# Designing a minibinder for a PemK/MazF family toxin

The target is a bacterial PemK/MazF family toxin from a type II toxin-antitoxin system.

Target sequence: MKRGEIWTVAGGGDVTGKPRPAVILQHDAFDGTDSVTICAFTSDATDLPLFRIAVEPSPTNGLTSVSRLMVDKITTVSRRRLGQCIGQLSRADLHRLSQCAIVFLGLASS

Starting binder sequence: SLSPREKYEKYKKQAERAKKGELSYQELADLMVDMSALHIELKKNPTPENKKILKELKKVQKEFRPIFLEAN

All structures and binding outcomes here are computed predictions, and experiments might show something different.

## 1. Y25I/N72S

Binder Tyr25 hydrogen-bonds to target Gln99 and touches Ala108, while binder Asn72 contacts target His95 and Gln99. Say we introduce Y25I/N72S: is the prediction a gain, a loss, or no real change in binding?

Result: A loss. The variant has no reliable placement on the target, so neither substitution can be singled out. The starting design remains the reference, the best design so far and the base for each new variant.

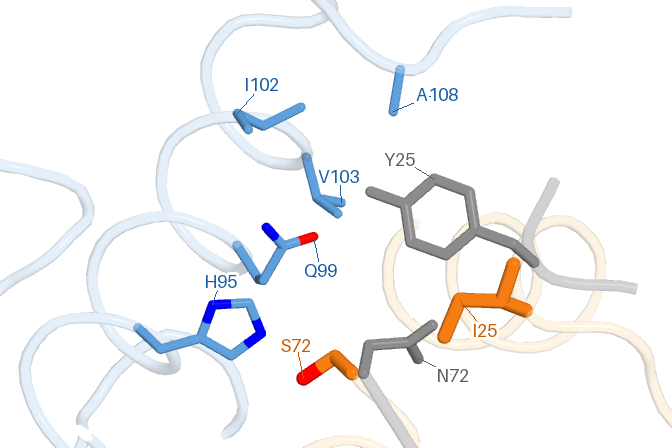
N72S and Y25I near target His95, Gln99 and Ala108, with old side chains gray, new ones orange and target residues blue. Dashes in these pictures mark polar contacts in a single prediction; a bond that most other predictions lack is treated as absent in the text.

## 2. V33I/H39Y

Binder Val33 grazes target Val103, and binder His39 hydrogen-bonds to the target's Asp47 backbone and touches Pro49. Does V33I/H39Y weaken predicted binding?

Result: No, it looks unaffected, and the reference stays. Ile33 rests against target Val103, while Tyr39 bonds to the target's Thr46 backbone and covers Asp47, Leu48 and Pro49. Binder Lys43 loses its salt bridge to target Asp47, perhaps offsetting the added packing.

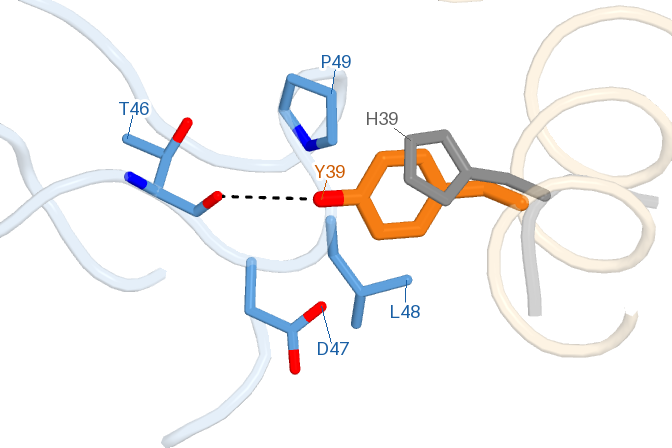
H39Y beside target Thr46, Asp47, Leu48 and Pro49.

## 3. S36Y/K43S

Binder Ser36 sits against target Phe51, and binder Lys43 pairs with target Asp47. Relative to the reference, is S36Y/K43S predicted to bind more tightly or more loosely?

Result: Far more loosely. No dependable complex emerges. Tyrosine may be too large for the serine's space, though the variant also removes the lysine's charge.

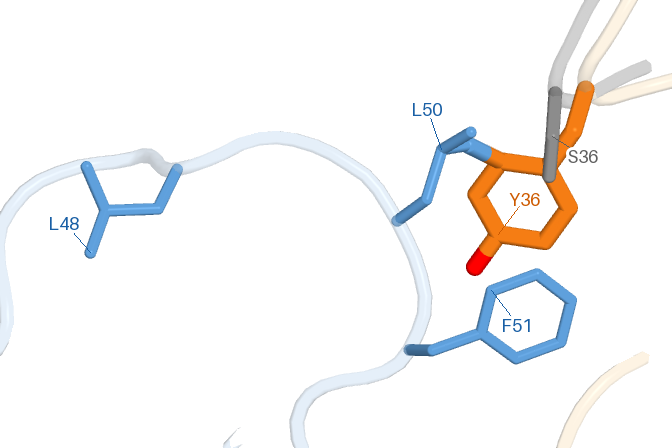
S36Y beside target Leu48, Leu50 and Phe51.

## 4. V33A/L69I

Binder Val33 lies at the edge of target Val103, and binder Leu69 leans on target Arg96. Would V33A/L69I be a gain or a loss for modelled binding?

Result: A loss. Ile69 adds contacts with target His95 and Gln99. Among other shifts, however, binder Met32 leaves target Phe51 and Cys100, and binder Met35 leaves target Leu50. That hydrophobic packing probably outweighs the additions.

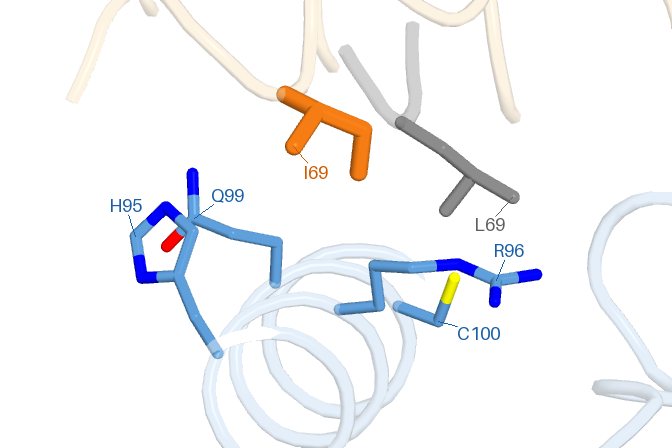
L69I among target His95, Arg96, Gln99 and Cys100.

## 5. Q26T/F68A

Binder Gln26 brushes the target's C-terminal tail, and binder Phe68 lies over target Gln99 and Val103. Would Q26T/F68A be expected to disrupt binding?

Result: Yes, severely. The bound arrangement is uncertain, so contacts cannot show whether the missing ring, the threonine or their combination is responsible.

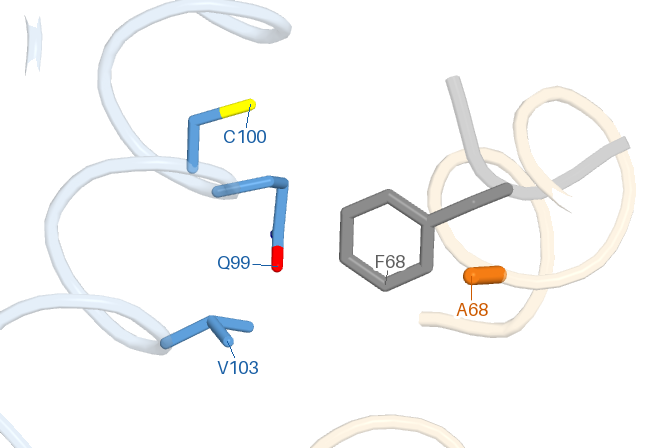
F68A facing target Gln99, Cys100 and Val103.

## 6. H39W/K62E

Binder His39 meets the target loop at Asp47 and Pro49, while binder Lys62 has no lasting target contact. Suppose we build H39W/K62E: gain, loss, or no real change in predicted binding?

Result: A gain, and this becomes the reference. Trp39 hydrogen-bonds to target Asp47 and covers Leu48 and Pro49, although binder Lys43 loses its salt bridge. The broad indole plausibly suits this nonpolar stretch. Glu62 stays clear of the target but could contribute indirectly.

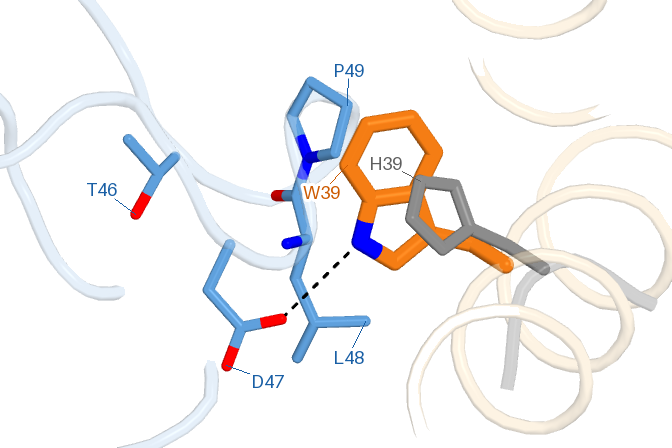
H39W beside target Thr46, Asp47, Leu48 and Pro49.

## 7. A29E/L69A

Binder Ala29 just reaches target Val103 and Ala108, and binder Leu69 touches target Arg96. Does A29E/L69A weaken computed binding?

Result: Yes, it does. Ala69 still touches Arg96, and Glu29 now meets target Val103, which binder Phe68 no longer covers. Placing a carboxylate against a hydrophobic side chain may be costly, as may trimming the leucine.

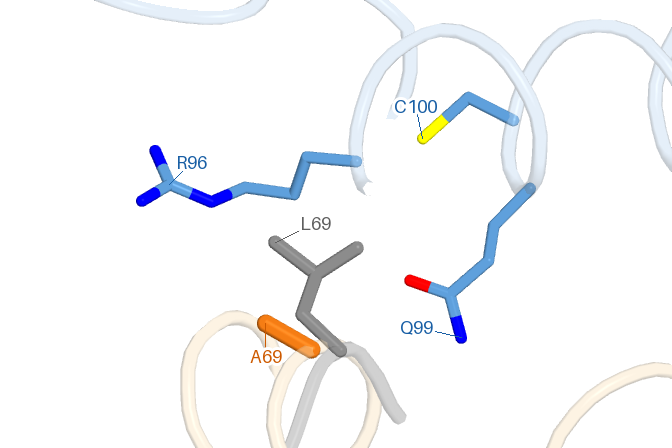
L69A near target Arg96, Gln99 and Cys100.

## 8. Y25H/M32V/M35V/W39M

Binder Met32 spans target Leu50, Phe51, Cys100 and Val103. Binder Tyr25, Met35 and Trp39 meet target Ala108, Leu50 and the Asp47 loop, respectively. Is Y25H/M32V/M35V/W39M modelled as a tighter or a looser binder than the reference?

Result: Much looser, with no trustworthy bound structure. Short, branched valines probably cannot match methionine's reach and suit a helix less well, but the substitutions' effects cannot be separated.

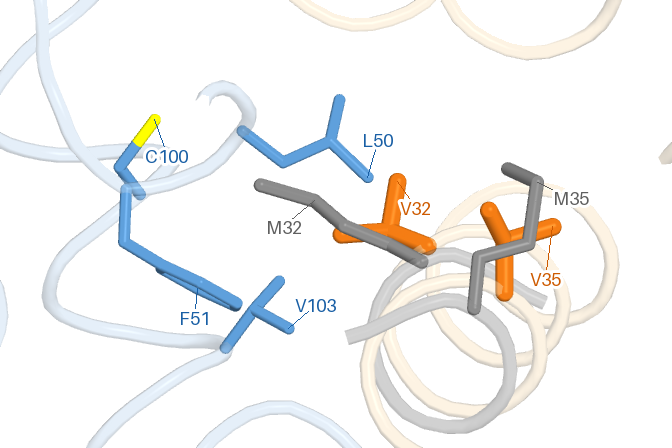
M32V and M35V facing target Leu50, Phe51, Cys100 and Val103.

## 9. Y25H/R65E

Binder Tyr25 touches target Ala108, and binder Arg65 hydrogen-bonds to the backbone of target Pro49. Would Y25H/R65E be a predicted gain or loss for binding?

Result: A loss. His25 makes no consistent contact, and Glu65 only skims target Leu50. Glutamate cannot donate a hydrogen bond to a backbone carbonyl, which may explain part of the decline.

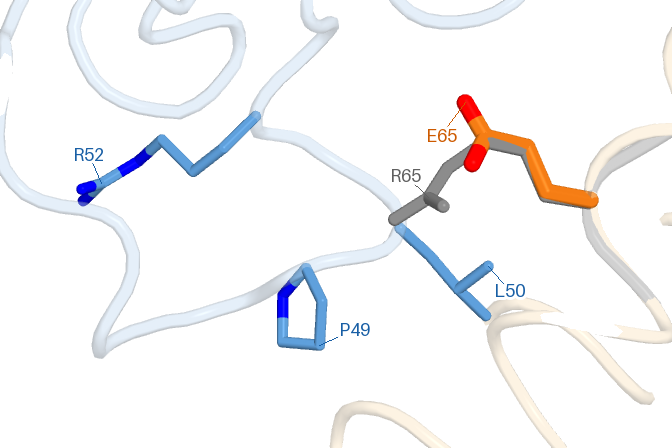
R65E beside target Pro49, Leu50 and Arg52.

## 10. Y25L/M35V/F68V/L69T

Binder Tyr25 and Met35 touch target Ala108 and Leu50, while binder Phe68 and Leu69 line the target helix at Arg96, Gln99 and Val103. Would Y25L/M35V/F68V/L69T disrupt modelled binding?

Result: Yes, badly. The binder finds no convincing position. Every replacement is smaller than the original, so a cumulative loss of packing is plausible.

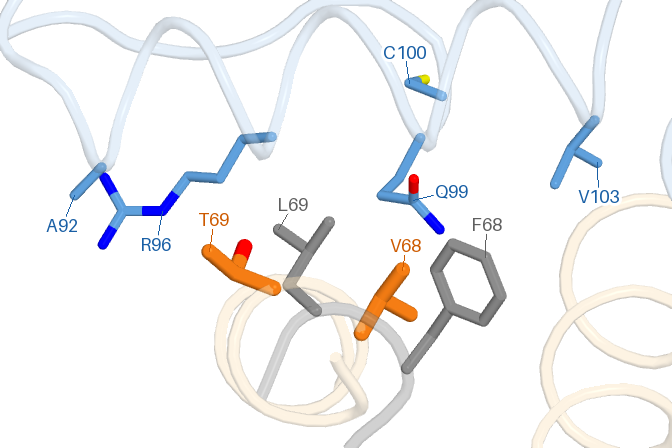
L69T and F68V along target Arg96, Gln99, Cys100 and Val103.

## 11. I40V/K43R

Binder Ile40 rests on target Leu48, and binder Lys43 now only grazes target Thr46. Say we make I40V/K43R: gain, loss, or no real change in expected binding?

Result: No real change, so neither substitution is kept. Arg43 forms a salt bridge with target Asp47, but binder Trp39 loses its hydrogen bond there and Val40 scarcely reaches Leu48. These effects may cancel.

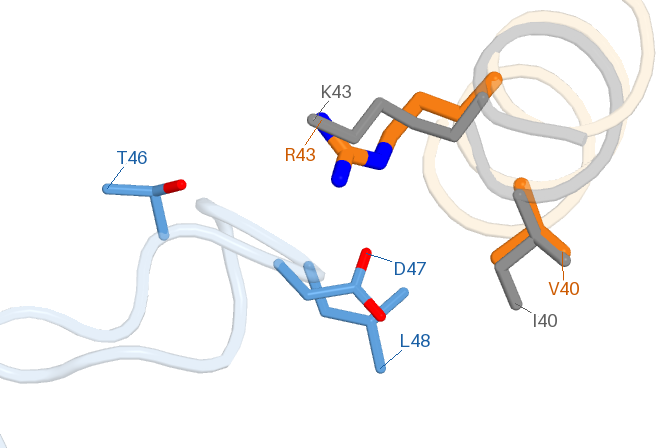
K43R and I40V near target Thr46, Asp47 and Leu48.

## 12. M32F/S36I

Binder Met32 fits among target Leu50, Phe51, Cys100 and Val103, with binder Ser36 also against Phe51. Does M32F/S36I weaken predicted binding?

Result: Yes, greatly. No credible complex is available to inspect. A rigid ring and a bulkier neighbor may overcrowd a site that accommodates flexible methionine and small serine.

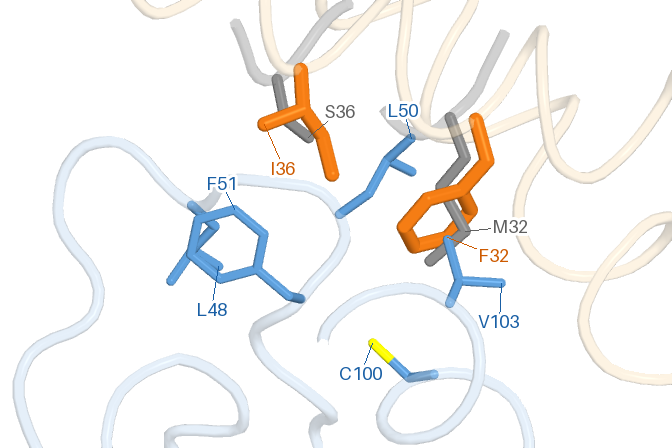
M32F and S36I facing target Leu48, Leu50, Phe51, Cys100 and Val103.

## 13. L2M/R65Q

Binder Leu2 has no regular target partner, while binder Arg65 bonds to the target's Pro49 backbone. Compared with the reference, is L2M/R65Q predicted to be tighter or looser?

Result: Much tighter, and it becomes the reference. Gln65 hydrogen-bonds to the backbone of target Pro49, Leu50 and Arg52 and nestles against Leu50. Binder Tyr25 regains its bond to target Gln99, and binder Glu70 pairs with target Arg96.

An amide can both donate and accept hydrogen bonds, which probably suits this exposed backbone. Met2 stays off the interface, making glutamine the likelier cause, though it is not tested alone.

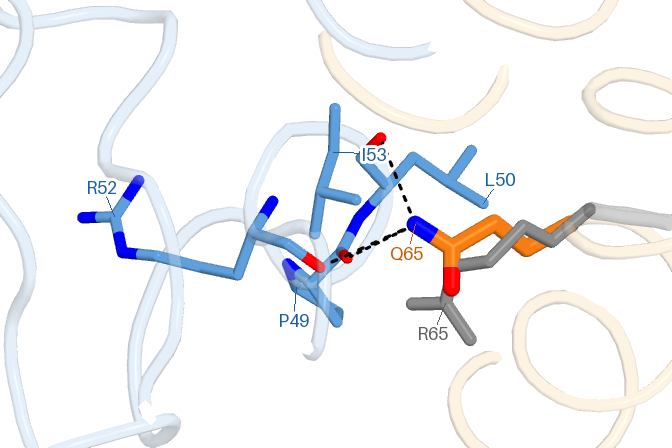
R65Q beside target Pro49, Leu50, Arg52 and Ile53.

## 14. I53V/K58E/F68V/E70N

Binder Phe68 covers target Gln99 and Val103, and binder Glu70 forms a salt bridge with target Arg96. Binder Ile53 and Lys58 lack stable target contacts. Would I53V/K58E/F68V/E70N be a gain or a loss for computed binding?

Result: A gain, and all these substitutions carry forward. Val53 and Val68 make no persistent contact, Glu58 brushes target Pro49, and Asn70 hydrogen-bonds to Arg96. Binder Leu69 gains packing against target Ile53 and Gln99. Removing the ring may let that leucine settle closer, but no single substitution can take the credit.

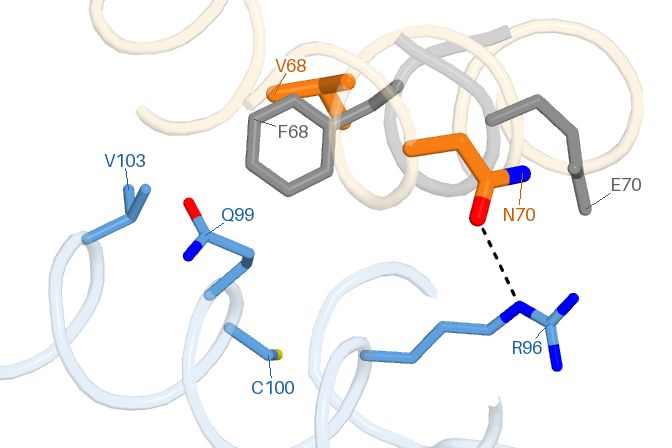
F68V and E70N near target Arg96, Gln99, Cys100 and Val103.

## 15. S36Y/Q65V/L69V/N70K

Binder Ser36 touches target Phe51, and binder Gln65 bonds to the target backbone. Binder Leu69 sits among target Ile53, Arg96, Gln99 and Cys100, with binder Asn70 bonded to Arg96. Would S36Y/Q65V/L69V/N70K disrupt predicted binding?

Result: Yes, sharply, leaving the binder's placement unresolved. Crowding by tyrosine, lost hydrogen bonds, reduced packing and repulsion between lysine and Arg96 are all possible causes.

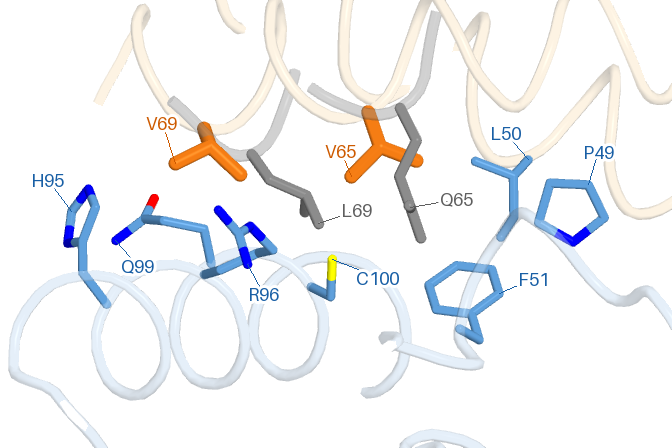
L69V and Q65V near target Pro49, Leu50, Arg96 and Gln99.

## 16. A29F/Q65V

Binder Ala29 lightly touches target Val103 and Ala108, while binder Gln65 bonds to the backbone of target Leu50 and Arg52. Say we engineer A29F/Q65V: gain, loss, or no real change in modelled binding?

Result: A large loss, without a well-defined complex. Valine's side chain cannot replace glutamine's hydrogen bonds, and phenylalanine may not fit where alanine does. Either could be responsible.

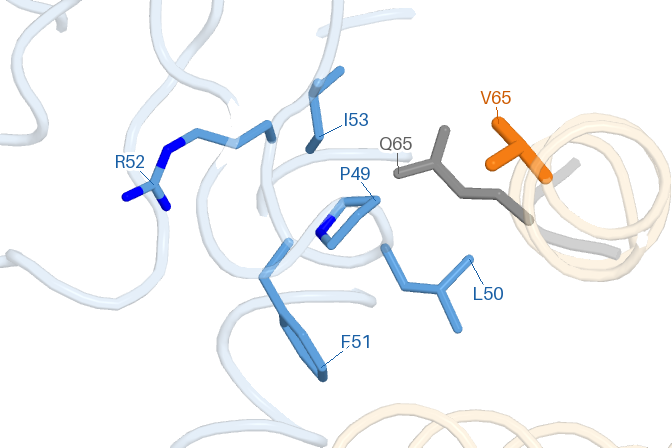
Q65V beside target Pro49, Leu50, Phe51 and Arg52.

## 17. Y25I/Q26E/I40V/Q65K

Binder Tyr25, Gln26 and Ile40 contact target Gln99, Ser109 and Leu48, respectively, while binder Gln65 holds the target backbone. Is Y25I/Q26E/I40V/Q65K expected to bind more tightly or more loosely than the reference?

Result: Far more loosely. Lys65 bonds to the backbone of target Pro49 and Arg52, but Ile25 and Glu26 disengage and Val40 hardly meets Leu48. Binder Leu69 also loses target Ile53, Gln99 and Cys100. The damage appears spread across the interface.

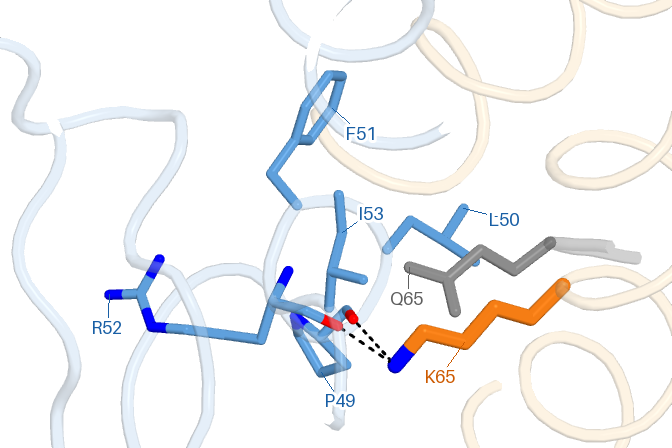
Q65K beside target Pro49, Leu50, Arg52 and Ile53.

## 18. E58I/F64W

Binder Glu58 skims target Pro49, and binder Phe64 presses against target Leu50. Would E58I/F64W be a gain or a loss for predicted binding?

Result: A large loss. Both positions keep their contacts, which leaves the drop unexplained locally. Elsewhere, binder Tyr25 and Gln65 lose hydrogen bonds to target Gln99 and Arg52, and binder Leu69 leaves target Ile53. The larger ring may shift how the binder sits.

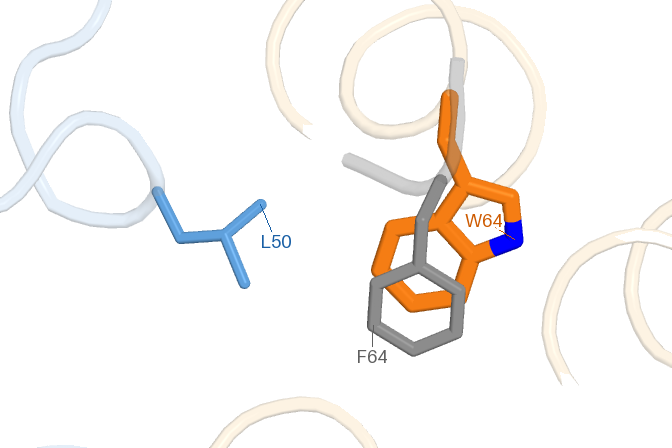
F64W beside target Leu50.

## The final design and what the target favors

The best design is variant 14, predicted to bind far better than the start and with a confidently modelled interface. It carries L2M/H39W/I53V/K58E/K62E/R65Q/F68V/E70N.

Final binder sequence: SMSPREKYEKYKKQAERAKKGELSYQELADLMVDMSALWIELKKNPTPENKKVLKELEKVQEEFQPIVLNAN

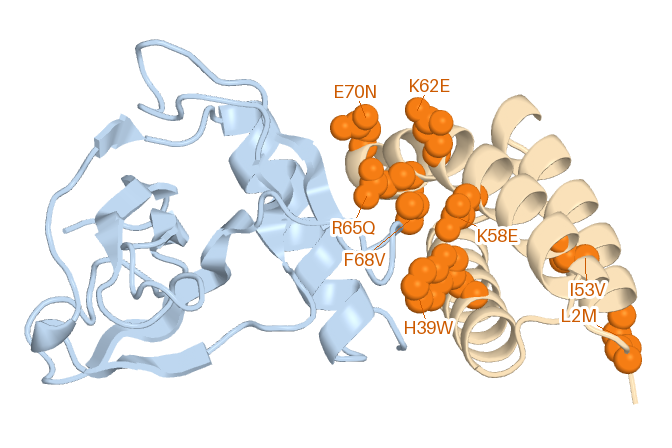
The final complex, with the target pale blue, the binder pale orange and side chains that differ from the start as orange spheres.

The predictions favor hydrophobic packing around target Leu48, Pro49, Leu50 and Phe51. The binder supplies it with flexible Met32 and Met35, a broad ring at Trp39, and Ile40 and Phe64, while Ser36 stays small. Beside this patch, the target backbone appears best matched by the amide of binder Gln65.

Along the target helix, the predictions favor binder Leu69 for packing, with binder Tyr25 and Asn70 hydrogen-bonding to target Gln99 and Arg96. A ring at binder position 68 and salt bridges to target Asp47 or Arg96 appear dispensable.

Because substitutions come in groups, the cautions are inferences. On the binder, the predictions favor avoiding extra bulk at positions 29, 36 and 64, valine or glutamate at 65, shorter side chains at 69, and replacement of Tyr25, Met32 or Met35.